# Nanobody design against a PadR domain protein

The target is the transcription regulator PadR N-terminal domain-containing protein from Euryarchaeota.

Target sequence: MGNREKVLKRLRKEIRSGIYSYAVLNILENGEMHGYAIRKSFENLSSGEFVPSEGALYDLLKRLQKQGLVESFWVEDTRPRKCYRLTELGKVVLKDLRREISILRNVIEKVEEVKEWKI

Starting nanobody, numbered sequentially: EVQLVESGGGVVQPGRSLRLSCAASGFRLKRYGNHWVRQAPGKGLEWIGWIFAFNVTDYNPSLKSLVTISRDDSTNTLYLQMNSLRAEDTAIYYCARSLHSGTYRRLDYWGKGTLVTVSS

Predicted complex (target, then binder):
């Protein structure tokens, strides 16, 4: 792996780690899910291009629970499965984050447009 | 009112394929767990699989190679594709809804079922 590829891998991780929380909250707005289903949602939405590792997703869910945005519960099936859902605070924070992401999206577009300007 | 209506059942020869449909009204399929369940004559209910948000699916391991569940959100319709049908696949096939992914013990609404008979 060349130096270019190593630098790209690191920067890609930095960009992605900042938005995984937002993505999980959006996914859970669409249903209460066990961890496997959350990870499959990332796979299906991104065609596999934007998927946290199992460990990273677990750590993220723990942090979101500690922050009070997500809660877990057990569902009886052929075996117990741990499912996750948004809390009421999680729903409120998600709405606020959508505004923040919308602002960020617009800023990114403007920064990219300025680079293309040649006067 | 929440309704689920299965169709596409009938008599089919062994080795053939069959697609069942489940038309949903009163709710959007993509916001819930959508299940297929069957009951063979004189047997208990057998869970086939589910689909829910973002087309995430899971299947009964014993049936996984023979079935595919899909959903068309534009028509609010759930499908069950069954391949290589055998006499033991003769059953009433139900679609059902859940609030949680992966649970078939909390299916809150059921269709009336459609009969599939696999016979030569």
């Amino acid at each position: 792996m060349g130096n270019r590829e190593k630098v790209l891998k690191r920067l890609r991780k930095e960009i992605r780690s900042g938005i995984y929380s937002y993505a999980v909250l959006n996914i859970l707005e669409n249903g209460e899910m066990h961890g496997y289903a959350i990870r499959k949602s990332f796979e299906n939405l991104s065609s596999g291009e934007f998927v946290p590792s199992e460990g990273a997703l677990y750590d993220l869910l723990k942090r979101l629970q500690k922050q009070g945005l997500v809660e877990s519960f057990w569902v009886e099936d052929t075996r117990p499965r741990k499912c996750y859902r948004l809390t009421e605070l999680g729903k409120v924070v998600l709405k606020d984050l959508r505004r923040e992401i919308s602002i960020l999206r617009n800023v990114i577009e403007k920064v990219e447009e300025v680079k293309e300007w040649k006067i | 009112e929440v309704q689920l209506v299965e169709s596409g059942g009938g008599v089919v020869q062994p080795g053939r394929s069959l697609r069942l449909s489940c038309a949903a009204s009163g709710f959007r399929l993509k916001r819930y767990g959508n299940h297929w369940v069957r009951q063979a004559p004189g047997k208990g209910l057998e869970w086939i699989g589910w689909i829910f948000a973002f087309n995430v699916t899971d299947y009964n391991p014993s049936l996984k190679s023979l079935v595919t569940i899909s959903r068309d959100d534009s028509t609010n319709t759930l499908y069950l594709q069954m391949n290589s049908l055998r006499a033991e696949d003769t059953a009433i096939y139900y679609c059902a809804r859940s609030l949680h992914s992966g649970t078939y013990r909390r299916l809150d609404y059921w269709g009336k079922g459609t009969l599939v008979t696999v016979s030569s």

Every structure and binding outcome here is computed, and none has been measured.

## 1. Positions 30 and 54

Asparagine in place of the nanobody's Lys30, with arginine in place of Phe54, is predicted to weaken binding. Lys30 only grazes the target, but Phe54 in CDR2 lies against target Ile27, Asn30, Ser41 and Leu45. The design has no reliable pose. A charge may suit this partly hydrophobic patch poorly, though neither edit is tested alone.

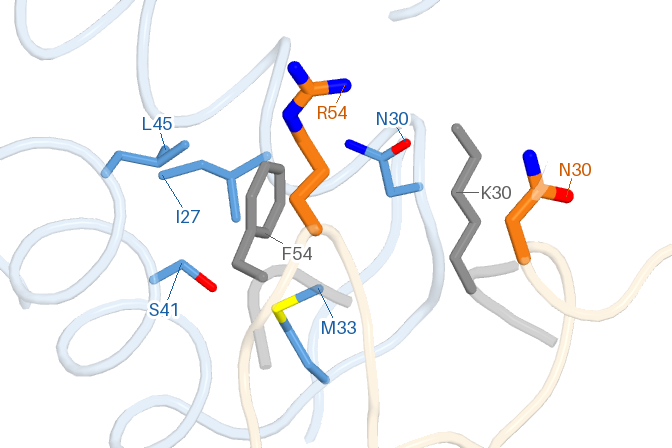
Arg54 and Asn30 (orange) replace the binder's Phe54 and Lys30 (gray), with target Ile27, Ser41 and Leu45 in blue. Here and below, any dashes link polar atoms that lie close in one sampled model; some don't hold up in repeat predictions, and the text doesn't count them.

## 2. Positions 101 and 104

Predicted binding is reduced with proline in place of Ser101 and aspartate in place of Tyr104, both in CDR3. In the parent, Ser101 hydrogen-bonds to the backbone of target Glu32, and Tyr104 rests on target Asp77. The new pose is uncertain, but proline cannot donate hydrogen bonds, and aspartate could repel Asp77.

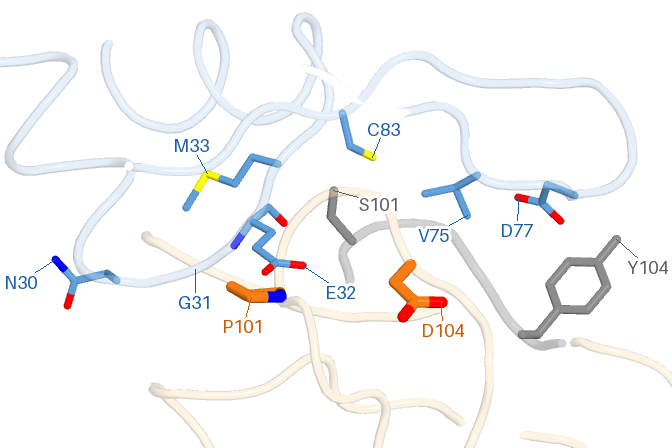
Pro101 and Asp104, overlaid on the parent's pose, with target Glu32 and Asp77.

## 3. Positions 101 and 104

Glycine in place of Ser101 and asparagine in place of Tyr104 leave predicted binding about unchanged, and the parent stays. The serine hydroxyl and tyrosine ring may therefore be dispensable, although no dependable pose shows what becomes of their contacts.

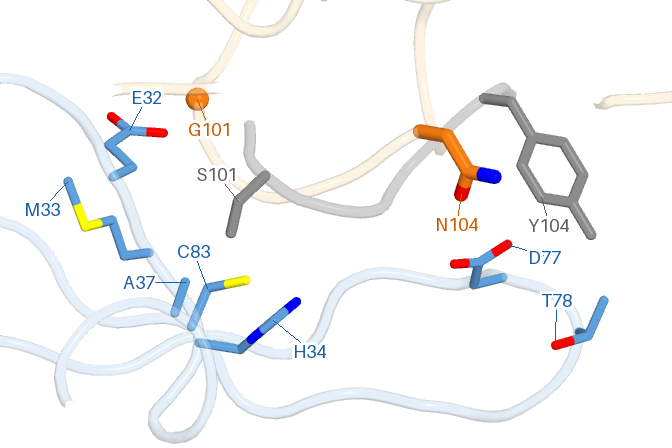
Gly101 and Asn104, overlaid on the parent's pose, with target Glu32 and Asp77.

## 4. Positions 28 and 101

With threonine in place of Arg28 and proline in place of Ser101, the design is expected to be a weaker binder. Arg28 in CDR1 has no consistent target contact, so proline disrupting the bonding to target Glu32 is a plausible cause. The complex is too uncertain to confirm this.

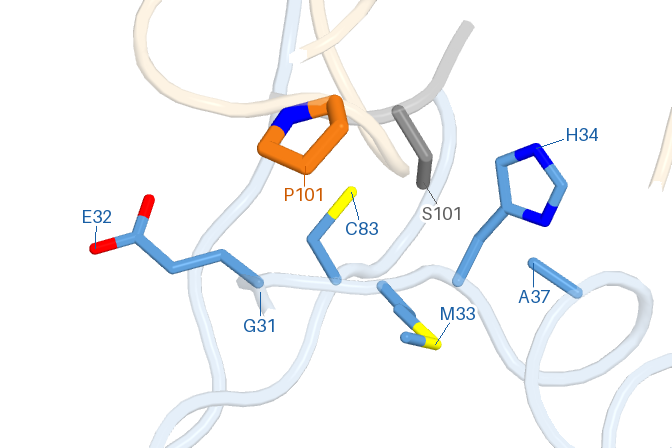
Pro101, overlaid on the parent's pose, with target Glu32, Met33 and His34.

## 5. Position 56

Glutamate in place of Val56 is computed to be unfavorable. This CDR2 valine nestles against Ala37, Lys40 and Ser41 on a target helix. No trustworthy pose emerges for glutamate, but the spot appears to prefer a compact nonpolar group, despite the nearby lysine.

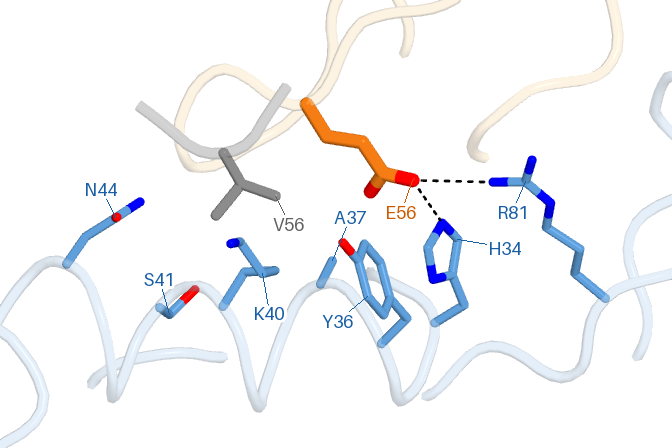
Glu56 with target Ala37, Lys40 and Ser41.

## 6. Positions 99 and 103

Valine in place of Leu99, together with leucine in place of Thr103, is predicted to be harmful. In the parent's CDR3, Leu99 brushes target Glu32 and Thr103 sits against target Val75. Leucine might seem a good partner for that valine, and without a reliable pose the loss is unexplained.

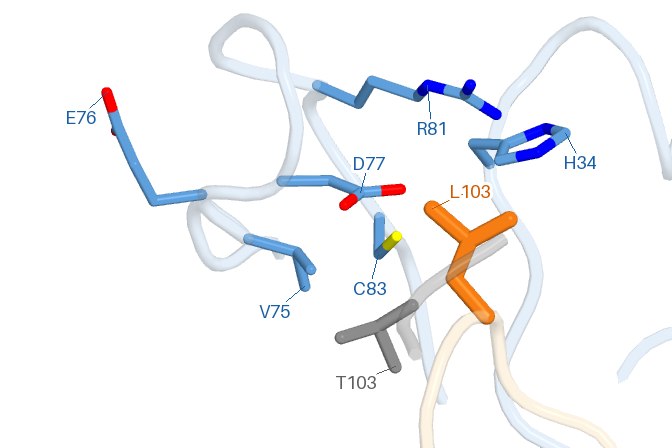
Leu103 with target Val75, Glu76 and Asp77.

## 7. Positions 100 and 103

Methionine in place of His100 and lysine in place of Thr103 are predicted to weaken binding. His100 makes only glancing contact with target Glu32. Lysine could be a poor neighbor for nonpolar target Val75, but the pose is unresolved and either edit could be responsible.

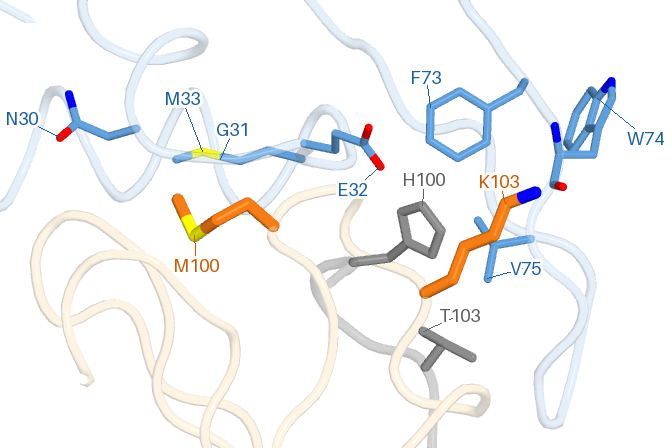
Met100 and Lys103, overlaid on the parent's pose, with target Glu32 and Val75.

## 8. Position 33

Tyrosine in place of Gly33 is predicted to strengthen binding, and this design becomes the parent. Glycine at this CDR1 position has no steady hold on the target, whereas tyrosine hydrogen-bonds to the backbone of target Glu32. The long side chain probably helps by spanning a gap that glycine leaves open.

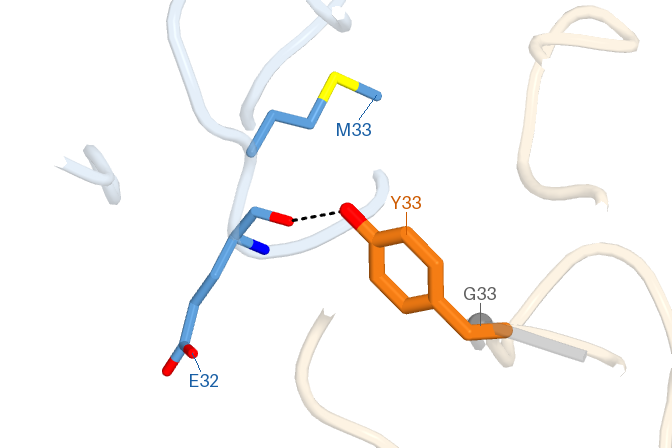
Tyr33 with target Glu32 and Met33.

## 9. Positions 54 and 103

Predicted binding is improved with tyrosine in place of Phe54 and phenylalanine in place of Thr103, and both are carried forward. Tyr54 keeps the packing against target Ile27, Ser41 and Leu45, gives up target Met33 and hydrogen-bonds to target Asn30. Thr103 bonds to target Asp77 in this parent, while Phe103 instead lies against target Phe73 and Val75. Either edit may outweigh the loss of His100's hydrogen bond to target Glu32.

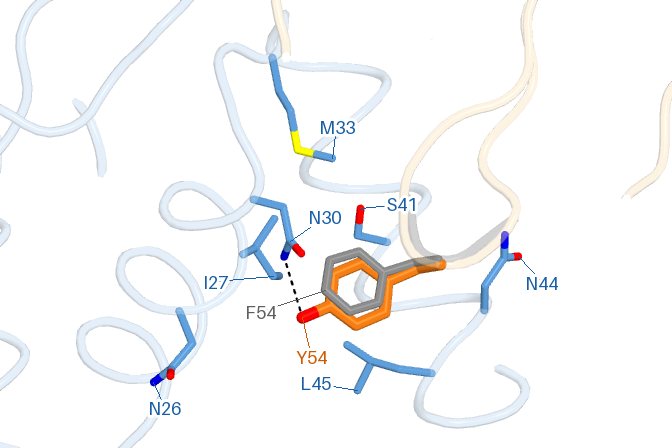
Tyr54 with target Ile27, Asn30, Ser41 and Leu45.

## 10. Positions 101 and 105

Proline in place of Ser101 with lysine in place of Arg105 is predicted to be harmless, but is not kept. Ser101 has no stable contact in this parent, which may be why proline is now tolerated. Pro101 meets target His34 and Cys83, and Asn55 and His100 gain hydrogen bonds. These gains may offset losing Arg105's contacts with target Val75 and the Glu76 backbone.

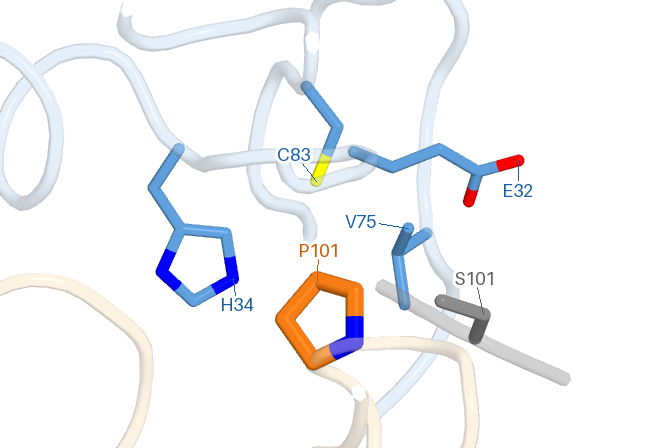
Pro101 with target His34 and Cys83, with the parent overlaid on the new pose.

## 11. Positions 101 and 106

With proline in place of Ser101 and tyrosine in place of Arg106, predicted binding is essentially unchanged, so the parent stays. Pro101 only skims the target here. Tyr106 leans on target Val75, where arginine had no lasting contact, and His100 bonds to target Glu32. However, Tyr104 loses its packing against target Asp77, suggesting an even trade.

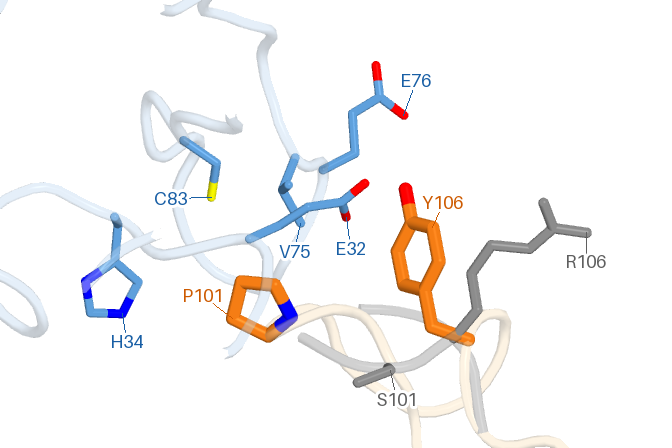
Pro101 and Tyr106 with target His34 and Val75, with the parent overlaid on the new pose.

## 12. Positions 100 and 106

Isoleucine in place of His100 and tyrosine in place of Arg106 are computed to be neutral together and are not kept. Neither old residue engages the target steadily. Ile100 rests on target Glu32 and Tyr106 grazes target Glu76, but the pose shifts, and Phe52 and Tyr104 lose their packing against target Gly31 and Asp77, respectively.

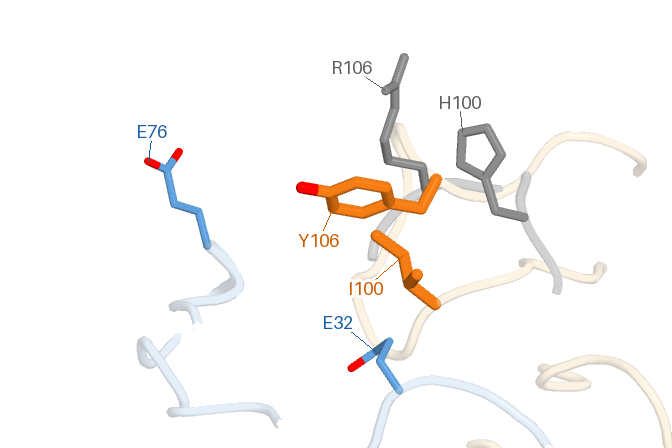
Ile100 and Tyr106 with target Glu32 and Glu76, with the parent overlaid on the new pose.

## 13. Positions 53 and 103

Isoleucine in place of Ala53 with serine in place of Phe103 is predicted to be helpful, giving a new parent. Ile53 sits against target Asn30, as alanine does. Ser103 trades packing against target Phe73 and Val75 for a hydrogen bond to target Asp77.

Elsewhere, framework Trp47 meets target Thr78, and Asp58 gains a hydrogen bond to target His34 and a salt bridge to target Arg79. The benefit may lie in this wider adjustment and cannot be assigned to one edit.

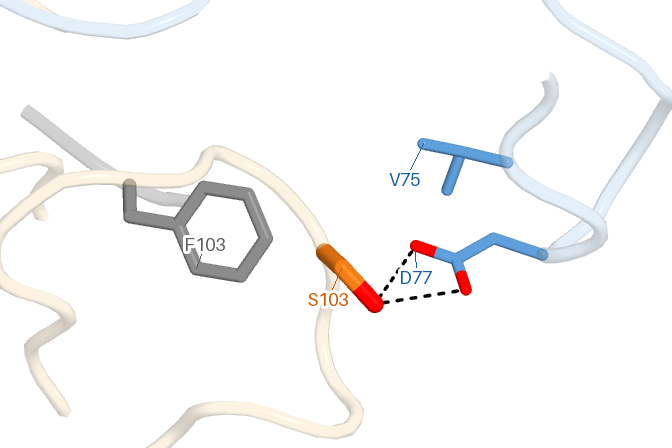
Ser103 with target Val75 and Asp77, with the parent overlaid on the new pose.

## 14. Positions 103 and 105

Tryptophan in place of Ser103 and leucine in place of Arg105 are expected to give a weaker binder. Trp103 touches target Asp77 without serine's hydrogen bond. Leu105 loses arginine's salt bridge to that aspartate and its bond to the target Glu76 backbone. Contacts with target Arg79 and Glu32 also lapse, although Tyr54 and Asn55 gain others. The acidic loop seems to favor the polar pair.

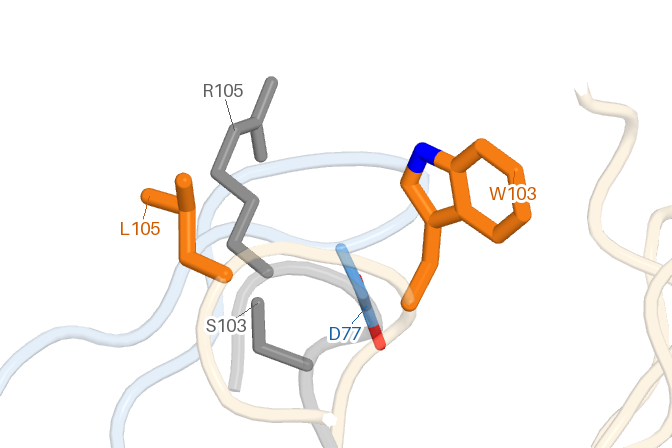
Trp103 and Leu105 with target Asp77, with the parent overlaid on the new pose.

## 15. Positions 56 and 58

Predicted binding is greatly reduced with tyrosine in place of Val56 and glutamate in place of Asp58. In the parent, Val56 fits against the target helix, and Asp58 engages target His34, Arg79 and Arg81. No reliable pose results. Tyrosine may crowd the helix, and glutamate may hold the same charge too far out.

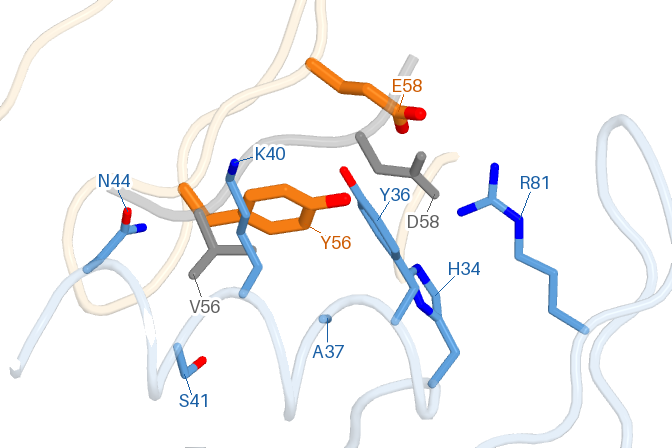
Tyr56 and Glu58 with target His34, Ala37, Lys40 and Arg81.

## 16. Positions 58 and 102

Leucine in place of Asp58 with asparagine in place of Gly102 is computed to be strongly unfavorable. Leu58 merely brushes target His34 and Arg81, losing aspartate's hydrogen bond and salt bridges. Gly102 grazes target Asp77, and Asn102 makes wider but still faint contact. Pro61 also loses target Arg79, and His100 its backbone bond to target Glu32. Removing the charge is the likeliest cause, though it is not isolated.

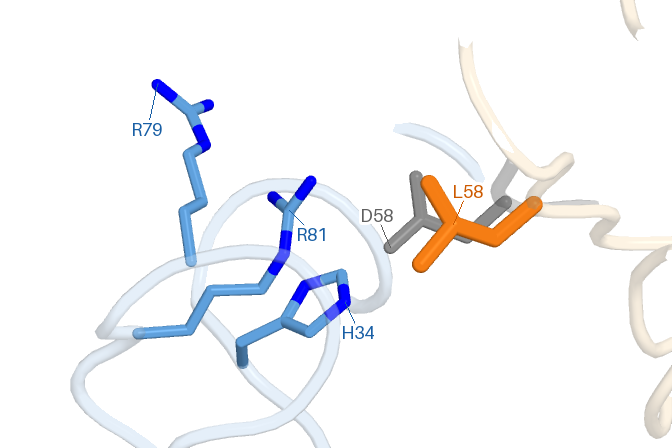
Leu58 with target His34, Arg79 and Arg81.

## The resulting nanobody

Design 13 is the best overall, differing from the start by Tyr33, Ile53, Tyr54 and Ser103. It is expected to be a far stronger binder than the start, though its interface is modelled with only moderate confidence.

Final sequence: EVQLVESGGGVVQPGRSLRLSCAASGFRLKRYYNHWVRQAPGKGLEWIGWIFIYNVTDYNPSLKSLVTISRDDSTNTLYLQMNSLRAEDTAIYYCARSLHSGSYRRLDYWGKGTLVTVSS

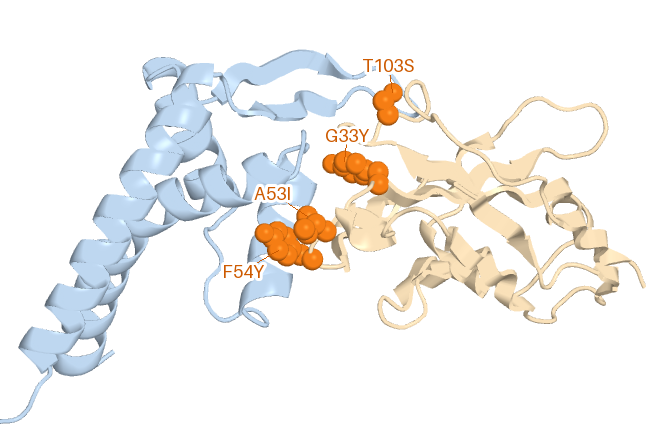
The final complex, with the target pale blue, the binder pale orange and the changed side chains as orange spheres.

## What this target wants

In CDR2, the predictions favor an aromatic residue at 54 against target Ser41 and Leu45, compact valine at 56 beside target Ala37, and aspartate at 58 facing target His34, Arg79 and Arg81. The binder's Trp47, Trp50, Phe52, Ile53 and Pro61 supply the surrounding packing.

The target's loops favor polar partners. Tyr33, the only gain traced to a single edit, bonds to the backbone of target Glu32, as does the backbone of His100. Ser103, Tyr104 and positively charged Arg105 engage target Asp77, although phenylalanine at 103 also appears in an improved design.

The predictions argue against designs that put charge at 54 or 56, enlarge 56 and 58 together, remove the acid at 58, or make both 103 and 105 hydrophobic. Proline at 101 looks tolerable only when the serine it replaces is not bonding to the target.